A nanobody against a dystroglycan-type cadherin-like domain

A binder to this site on the dystroglycan-type cadherin-like domain-containing protein of Criblamydia sequanensis faced a mixed chemical problem. The surface consisted largely of β-strands, where nonpolar side chains lay among aspartates, hydroxyl groups and accessible backbone. Covering the nonpolar parts meant displacing water from their polar neighbors, which would then need new hydrogen-bonding partners. All structures and binding effects described here were predicted by computation, and none was measured.

The target sequence, possibly a single domain of the protein, was: MTFPCPAPTSTPIPDLVLPSLGGDPYTYDVSSSFTSPCGQPITFSAVGLPPGSSINPATGLISGTANGSQIWNVTVTATTICGQTSQSFTMDFSSD

The starting nanobody was: QVQLQESGGGLVQPGGSLRLSCAASGRTFSDDWASWFRQAPGKEREFVATANWSGERTFYADSVQGRFTVSRDNAKNTVYLQMNSLKPEDTAVYYCAILVLEADGKYRLYWGQGTQVTVSS

In silico complex, binder last:
Amino acid sequence: MTFPCPAPTSTPIPDLVLPSLGGDPYTYDVSSSFTSPCGQPITFSAVGLPPGSSINPATGLISGTANGSQIWNVTVTATTICGQTSQSFTMDFSSD
Amino acid sequence: QVQLQESGGGLVQPGGSLRLSCAASGRTFSDDWASWFRQAPGKEREFVATANWSGERTFYADSVQGRFTVSRDNAKNTVYLQMNSLKPEDTAVYYCAILVLEADGKYRLYWGQGTQVTVSS
Repeated sequence: MTFPCPAPTSTPIPDLVLPSLGGDPYTYDVSSSFTSPCGQPITFSAVGLPPGSSINPATGLISGTANGSQIWNVTVTATTICGQTSQSFTMDFSSD
Repeated sequence: QVQLQESGGGLVQPGGSLRLSCAASGRTFSDDWASWFRQAPGKEREFVATANWSGERTFYADSVQGRFTVSRDNAKNTVYLQMNSLKPEDTAVYYCAILVLEADGKYRLYWGQGTQVTVSS
């Protein structure tokens, strides 16, 4: 059988700045900020995403449209059978 | 200053292939992400493909999965999109975009000017 494994670990997620006007699509992979020490699958979730944006729970790829001139505070959580960890960052759509 | 120029677009018949290029200047790729987006007439610009610097992480829109391949040539500071099995629905202006990790630790997105791909019999 398997030994208990540690929860995922994380490093800071870089902030995202979109200097283009609203309405442009974007993608942002946040999975590289998280490590599953025993190789367990990570399920990704996020809160605070801009409207119309989502995170793929299997891959950690965020995608959406840069709507509105606002700064969004996003928290991503990586969850495995062994626990979870979170990192927060901003998506700054106010730069143009 | 980062500048991007796409090339390689054109007219092709259904089932054909094209390779798009995106030449970058003002920066050597490192922790950056190279992406392709497209915009068909009357539609919003949509995601096509993205890859990180090393090529270890690649993602494709469902509509192109298995037909398109993103790659890069670090020596030429150039990103490619190999498009196979083209369909009329792939007709669009294709844009290169680079998500650049800048010295302040933030990612910023830079756009090219676009290249037209037309798939028609």

Residues were numbered sequentially along each chain, without an antibody numbering scheme. In the starting model, the nanobody's CDR3 loop lay along target residues P14 to L18 and reached target Y28. Framework residues F37, R45 and F47 covered the target strand from P25 to T27, while W33 of CDR1 and R57 and F59 of CDR2 gathered around target D29. A script chose the swaps, and each variant was built on and compared with the best design so far, the incumbent.

The first variant carried R108→L in CDR3, and predicted affinity decreased sharply. Binder R108 had rested against target V17, but with leucine there the calculation found no reliable binding arrangement. Leucine would seem a natural partner for valine, so the old contact did not explain the loss. The position may have needed arginine's reach or its polar end.

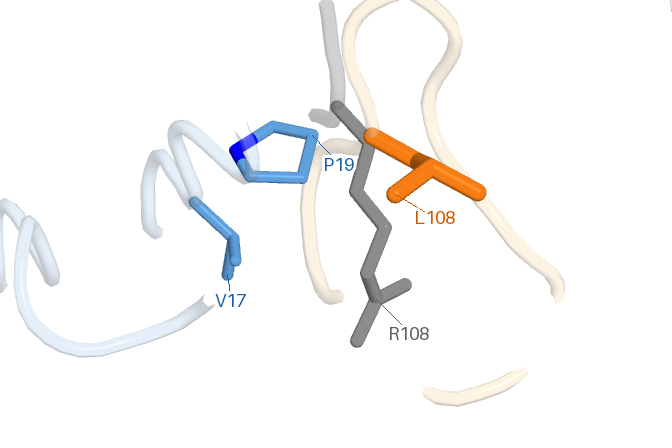
R108→L near target V17 and P19, with the variant overlaid on the earlier pose, the old side chain in gray, the new one in orange and target residues in blue. Throughout, dashed lines are the polar contacts of just the one model drawn; only those that persist from model to model count as bonds in the text.

Combining G105→N and L109→V, both in CDR3, was predicted to weaken binding greatly. Binder G105 had only grazed target P14 and D15, whereas L109 had packed against target L18. The variant could not be placed confidently on the target. Valine might have been too short, or the loop might have needed glycine's flexibility, but the paired swaps left the cause open.

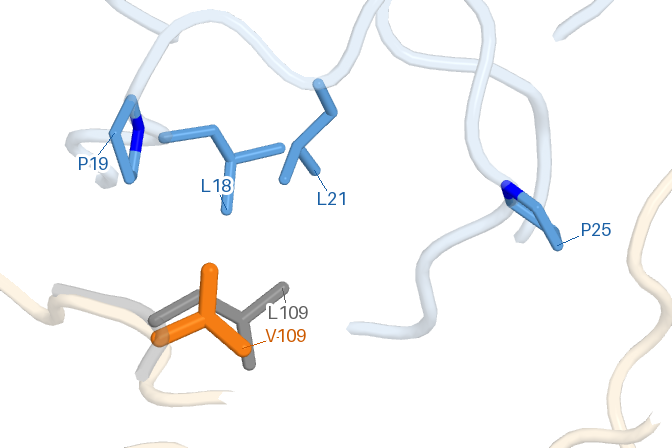
L109→V with target L18, P19, L21 and P25.

The CDR3 pair L99→Q and Y107→H was strongly disfavored by the calculation. Binder L99 had lain against target L16 and Y28. Binder Y107 had contacted target P14 and Y28 while its backbone hydrogen-bonded to that of D15 and V17. No dependable complex emerged for the variant. Both swaps brought more polar groups to a largely nonpolar patch, although neither could be blamed individually.

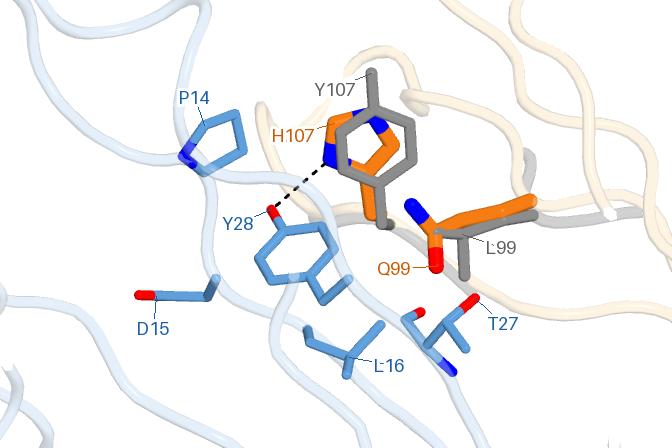
Y107→H and L99→Q beside target P14, D15, L16, T27 and Y28.

With Y107→F alone, predicted affinity fell steeply, and the binding mode became uncertain. Phenylalanine lacks only tyrosine's hydroxyl and could in principle have kept both the ring packing on target P14 and Y28 and the backbone pairing. The hydroxyl had no identified hydrogen bond to the target, so the contacts left this result unexplained.

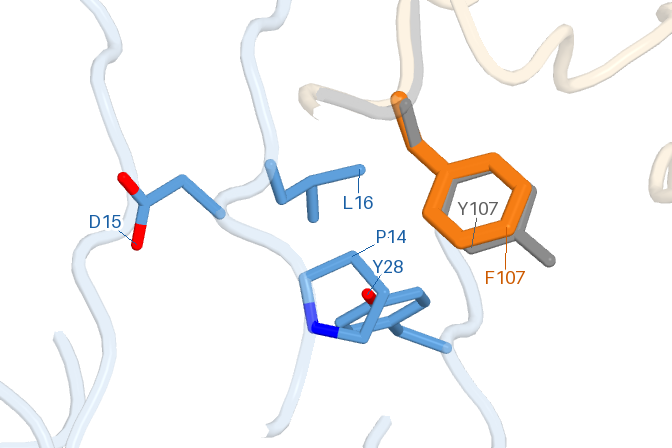
Y107→F among target P14, D15, L16 and Y28.

The swap R108→I was predicted to weaken binding severely. Arginine's contact with target V17 gave way to a model with no trustworthy placement. Isoleucine and leucine branch differently, yet they fared alike, suggesting that a compact hydrocarbon side chain was insufficient here.

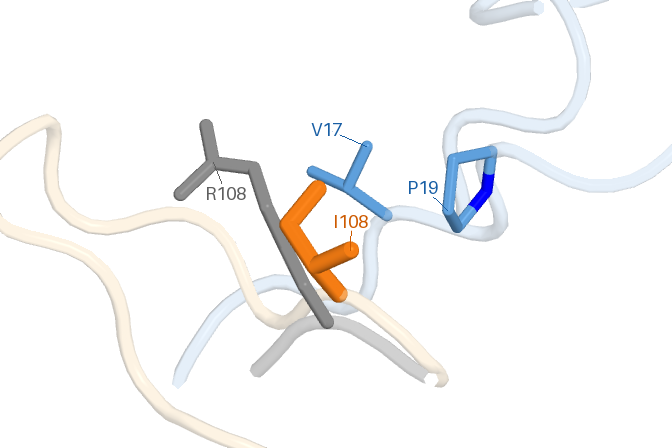
R108→I, overlaid on the earlier pose, near target V17 and P19.

For L99→V, the calculation gave a large decrease in affinity. Leucine had reached target L16 and Y28, and the valine variant yielded no convincing complex. Because valine is also nonpolar, the likely problem was shape: it is shorter and branches next to the backbone.

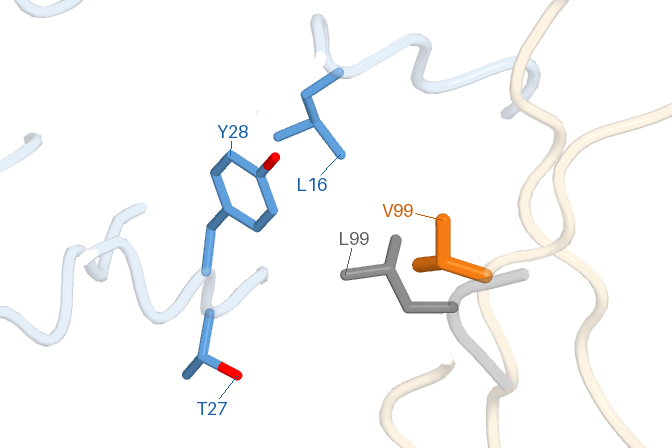
L99→V, overlaid on the earlier pose, with target L16, T27 and Y28.

The variant with L109→A was heavily disfavored. It replaced the side chain that had covered target L18 with a methyl group, and its position on the target was left unresolved. This single swap suggested that residue 109 needed enough length to reach L18. The starting design remained the incumbent.

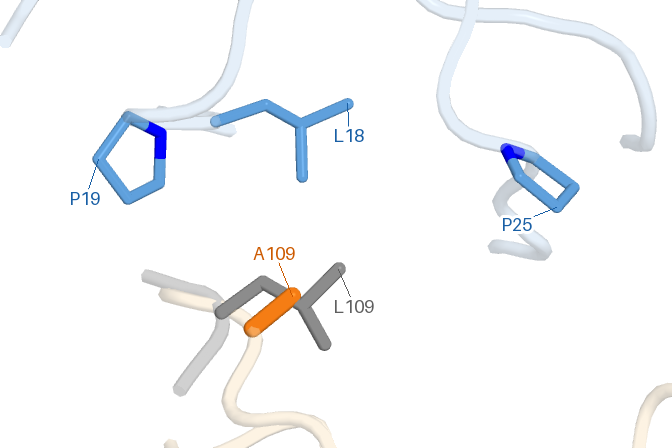
L109→A beside target L18, P19 and P25.

Introducing S35→Y in CDR1, R57→G in CDR2 and G105→A in CDR3 lowered predicted affinity drastically. Binder S35 had been only marginally in contact with target T27, as had G105 with P14 and D15. Binder R57, however, had formed a salt bridge with target D29 and hydrogen bonds to S31 and the backbone of T59. Glycine could supply none of these side-chain interactions, a plausible reason why no credible complex was found, though crowding by tyrosine or alanine could also have contributed.

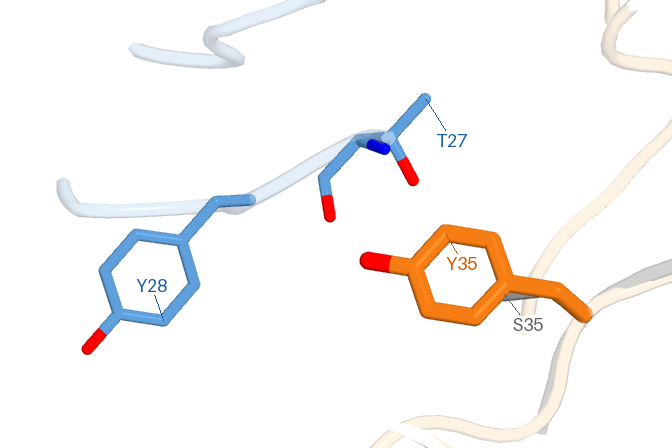
S35→Y, overlaid on the earlier pose, near target T27 and Y28.

A variant combining T58→K in CDR2 with Y107→H and L109→Y in CDR3 was predicted to strengthen binding. Binder residue 58 made no persistent target contact before or after. H107 kept the packing on target P14 and Y28 and the backbone pairing, and added a hydrogen bond to Y28. Y109 still covered target L18, but also reached Y26 and hydrogen-bonded to T27, including its backbone. Elsewhere, binder F59 lost contact with target D29, and binder L99 with target L16. The new hydrogen bonds may have outweighed those losses, but no swap could take sole credit. Histidine at 107, earlier disfavored alongside L99→Q, was evidently acceptable in this company. All three swaps passed into the new incumbent.

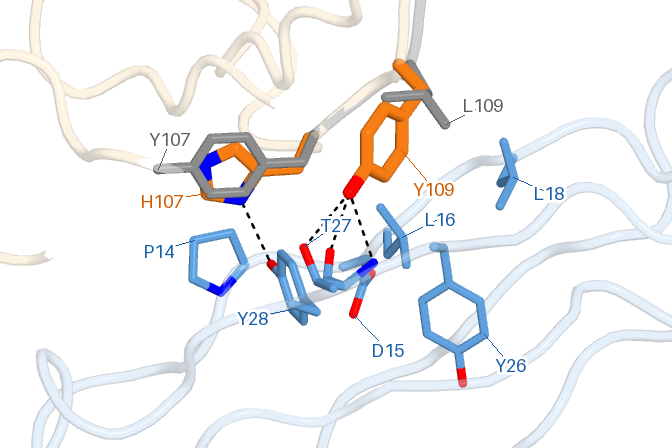
Y107→H and L109→Y with target P14, D15, L16, L18, Y26, T27 and Y28.

Predicted affinity increased again with H107→M. Methionine gave up the hydrogen bond to target Y28 but preserved packing on P14 and Y28, along with the backbone bonds to D15 and V17. It also reached target L16. Its flexible, unbranched side chain probably fitted this nonpolar patch more closely than a rigid ring did. The swap was retained.

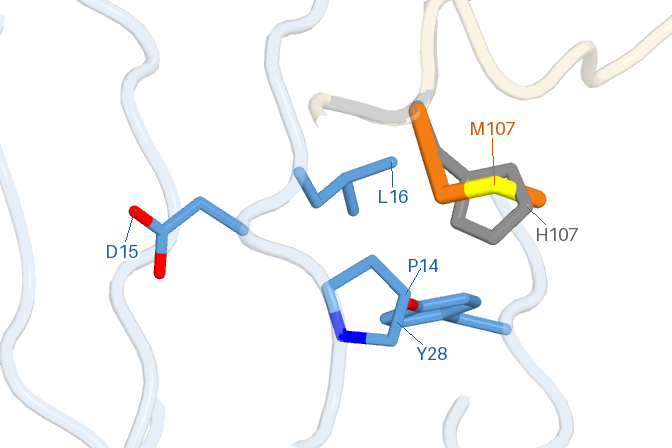
H107→M among target P14, D15, L16 and Y28.

The calculation favored G55→K in CDR2 together with R108→Y in CDR3. Binder G55 had lacked a stable target contact, whereas K55 lay against target S32. Y108 took over arginine's contact with target V17. In addition, binder R57 gained packing on target D29, and binder K106 on target D15. Tyrosine, like arginine, offers an extended surface with a polar tip, which might explain why it was accepted where leucine and isoleucine had not been. The individual contributions were not separated, and both swaps joined the incumbent.

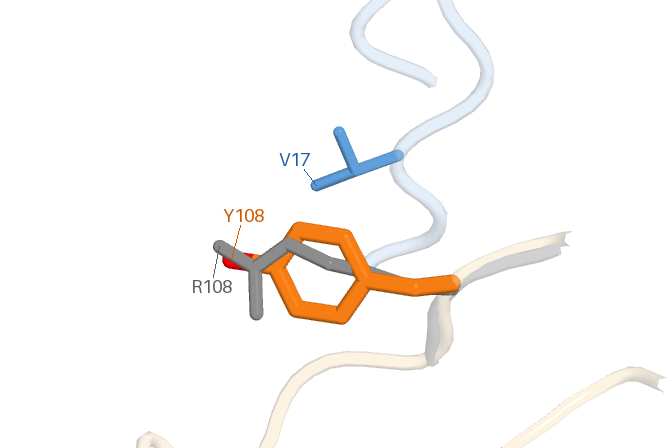
R108→Y against target V17.

When S35→H, Y108→L and Y109→K were made together, predicted affinity dropped markedly. Binder S35 had scarcely met target T27, and Y108 had covered V17. Binder Y109 by now packed on target L16 as well as L18 and Y26, while hydrogen-bonding to T27. The variant had no well-defined bound arrangement. Leucine at 108 had already been disfavored alone, but a charge beside the target's leucines or added bulk at 35 could also have been costly.

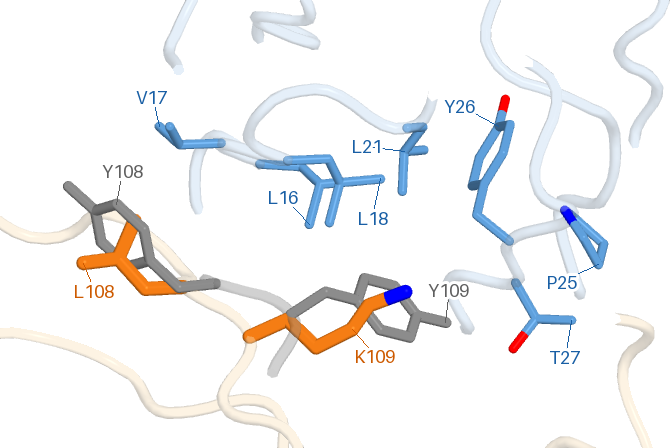
Y109→K and Y108→L near target L16, V17, L18, P25, Y26 and T27.

The combination of F59→Y in CDR2 with M107→T and Y109→L was predicted to weaken binding substantially. Binder Y59 kept phenylalanine's packing on target D29, T59 and L61 and added a hydrogen bond to D29. T107 maintained the backbone pairing and the contacts with target L16 and Y28, and hydrogen-bonded to Y28, but no longer reached P14. L109 contacted only target L18, giving up L16, Y26 and the bonds to T27. The packing of binder R57 on D29 and K106 on D15 also disappeared. Apparently the new hydrogen bonds could not compensate for these combined losses.

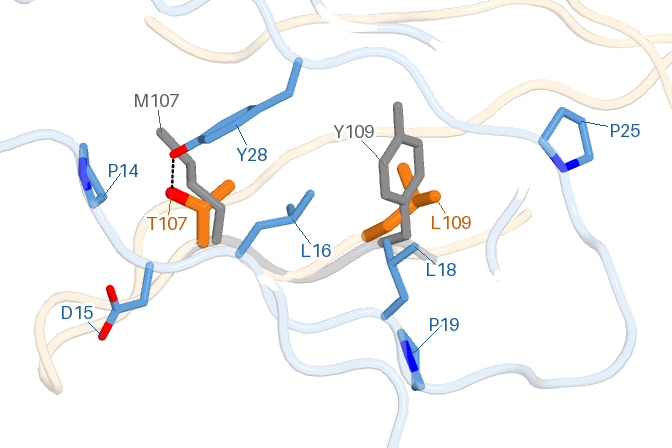
M107→T and Y109→L with target P14, D15, L16, L18, P25 and Y28.

The single swap Y109→Q increased predicted affinity. Glutamine relinquished tyrosine's packing on target L16 and Y26 and its hydrogen bonds to T27, but stayed against L18 and hydrogen-bonded to the backbone of P25. A smaller footprint was thus preferred, perhaps because glutamine's methylene groups covered the leucine while its amide satisfied a nearby backbone group. This variant became the incumbent.

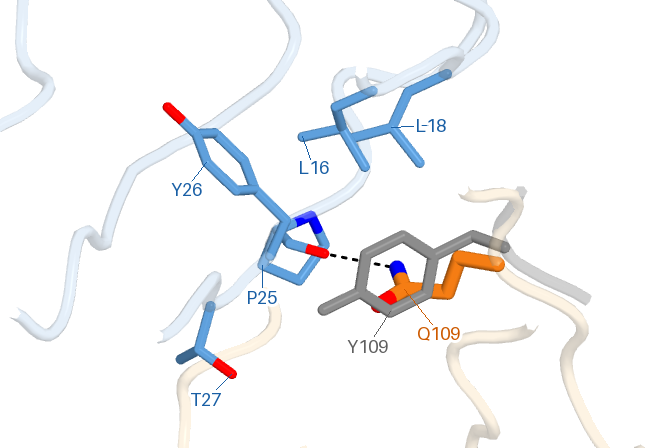
Y109→Q beside target L16, L18, P25, Y26 and T27.

Making R57→E, M107→Y and Q109→T together was strongly disfavored, and the resulting complex was too uncertain to interpret. Glutamate put a negative charge where arginine had paired with target D29 and bonded to S31 and T59, so repulsion was a likely factor. The variant also replaced the methionine that had spanned target P14, L16 and Y28 and shortened the side chain that had reached L18 and P25. Any of these changes could have mattered.

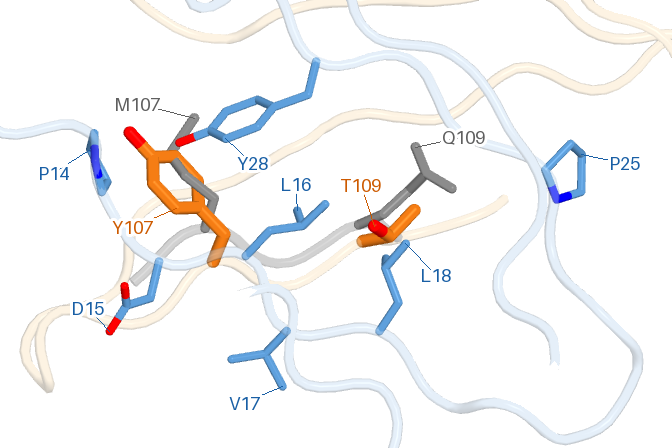
M107→Y and Q109→T, overlaid on the earlier pose, near target P14, L16, L18, P25 and Y28.

On its own, R57→I was predicted to weaken binding. Isoleucine merely brushed target D29, S31 and S32, losing arginine's packing, salt bridge and hydrogen bonds. This isolated swap supported the inference that the polar patch was best served by a long, positively charged hydrogen-bond donor. The incumbent kept its arginine.

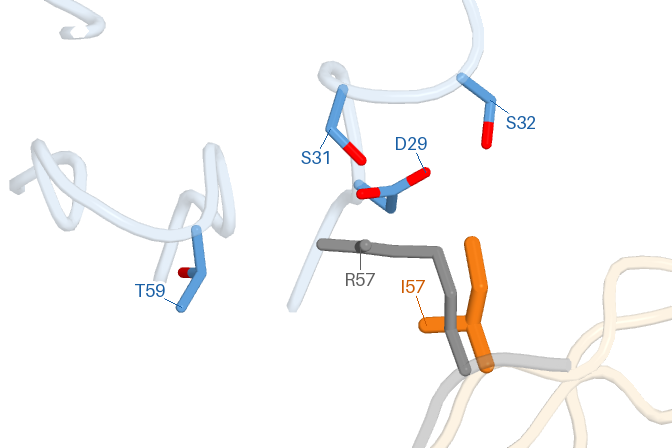
R57→I with target D29, S31, S32 and T59.

The best design overall was therefore the variant that introduced Q109. It differed from the start by G55→K, T58→K, Y107→M, R108→Y and L109→Q, and its predicted binding was far stronger. Its interface was modelled with confidence and also included framework W111, which packed on target D24 and P25 and hydrogen-bonded to D24.

Its sequence was: QVQLQESGGGLVQPGGSLRLSCAASGRTFSDDWASWFRQAPGKEREFVATANWSKERKFYADSVQGRFTVSRDNAKNTVYLQMNSLKPEDTAVYYCAILVLEADGKMYQYWGQGTQVTVSS

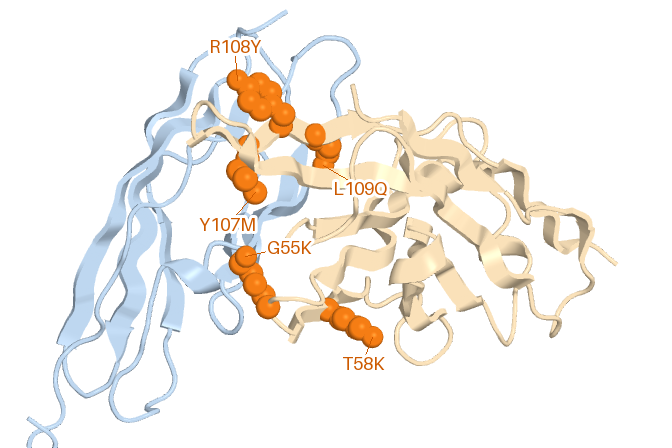
The whole final complex, with the target in pale blue, the binder in pale orange and side chains that differ from the start as orange spheres.

Taken together, the predictions favored a CDR3 that paired its backbone with target D15 and V17 and filled the patch around P14, L16 and Y28, with methionine at binder position 107 and leucine at 99. At 109 they favored a side chain long enough to cover target L18 and able to hydrogen-bond to the nearby strand, with glutamine preferred to tyrosine. At 108, arginine or tyrosine suited target V17. Around target D29, S31 and T59 they favored arginine at 57, flanked by aromatic W33 and F59. The framework contacts along target D24 to T27 were present in the best design but were never varied, and the lysines at 55 and 58 were accepted only in combinations. The clearest things to avoid were shortening 99 to valine or 109 to alanine, placing leucine or isoleucine at 108, using phenylalanine at 107, and removing the arginine opposite target D29.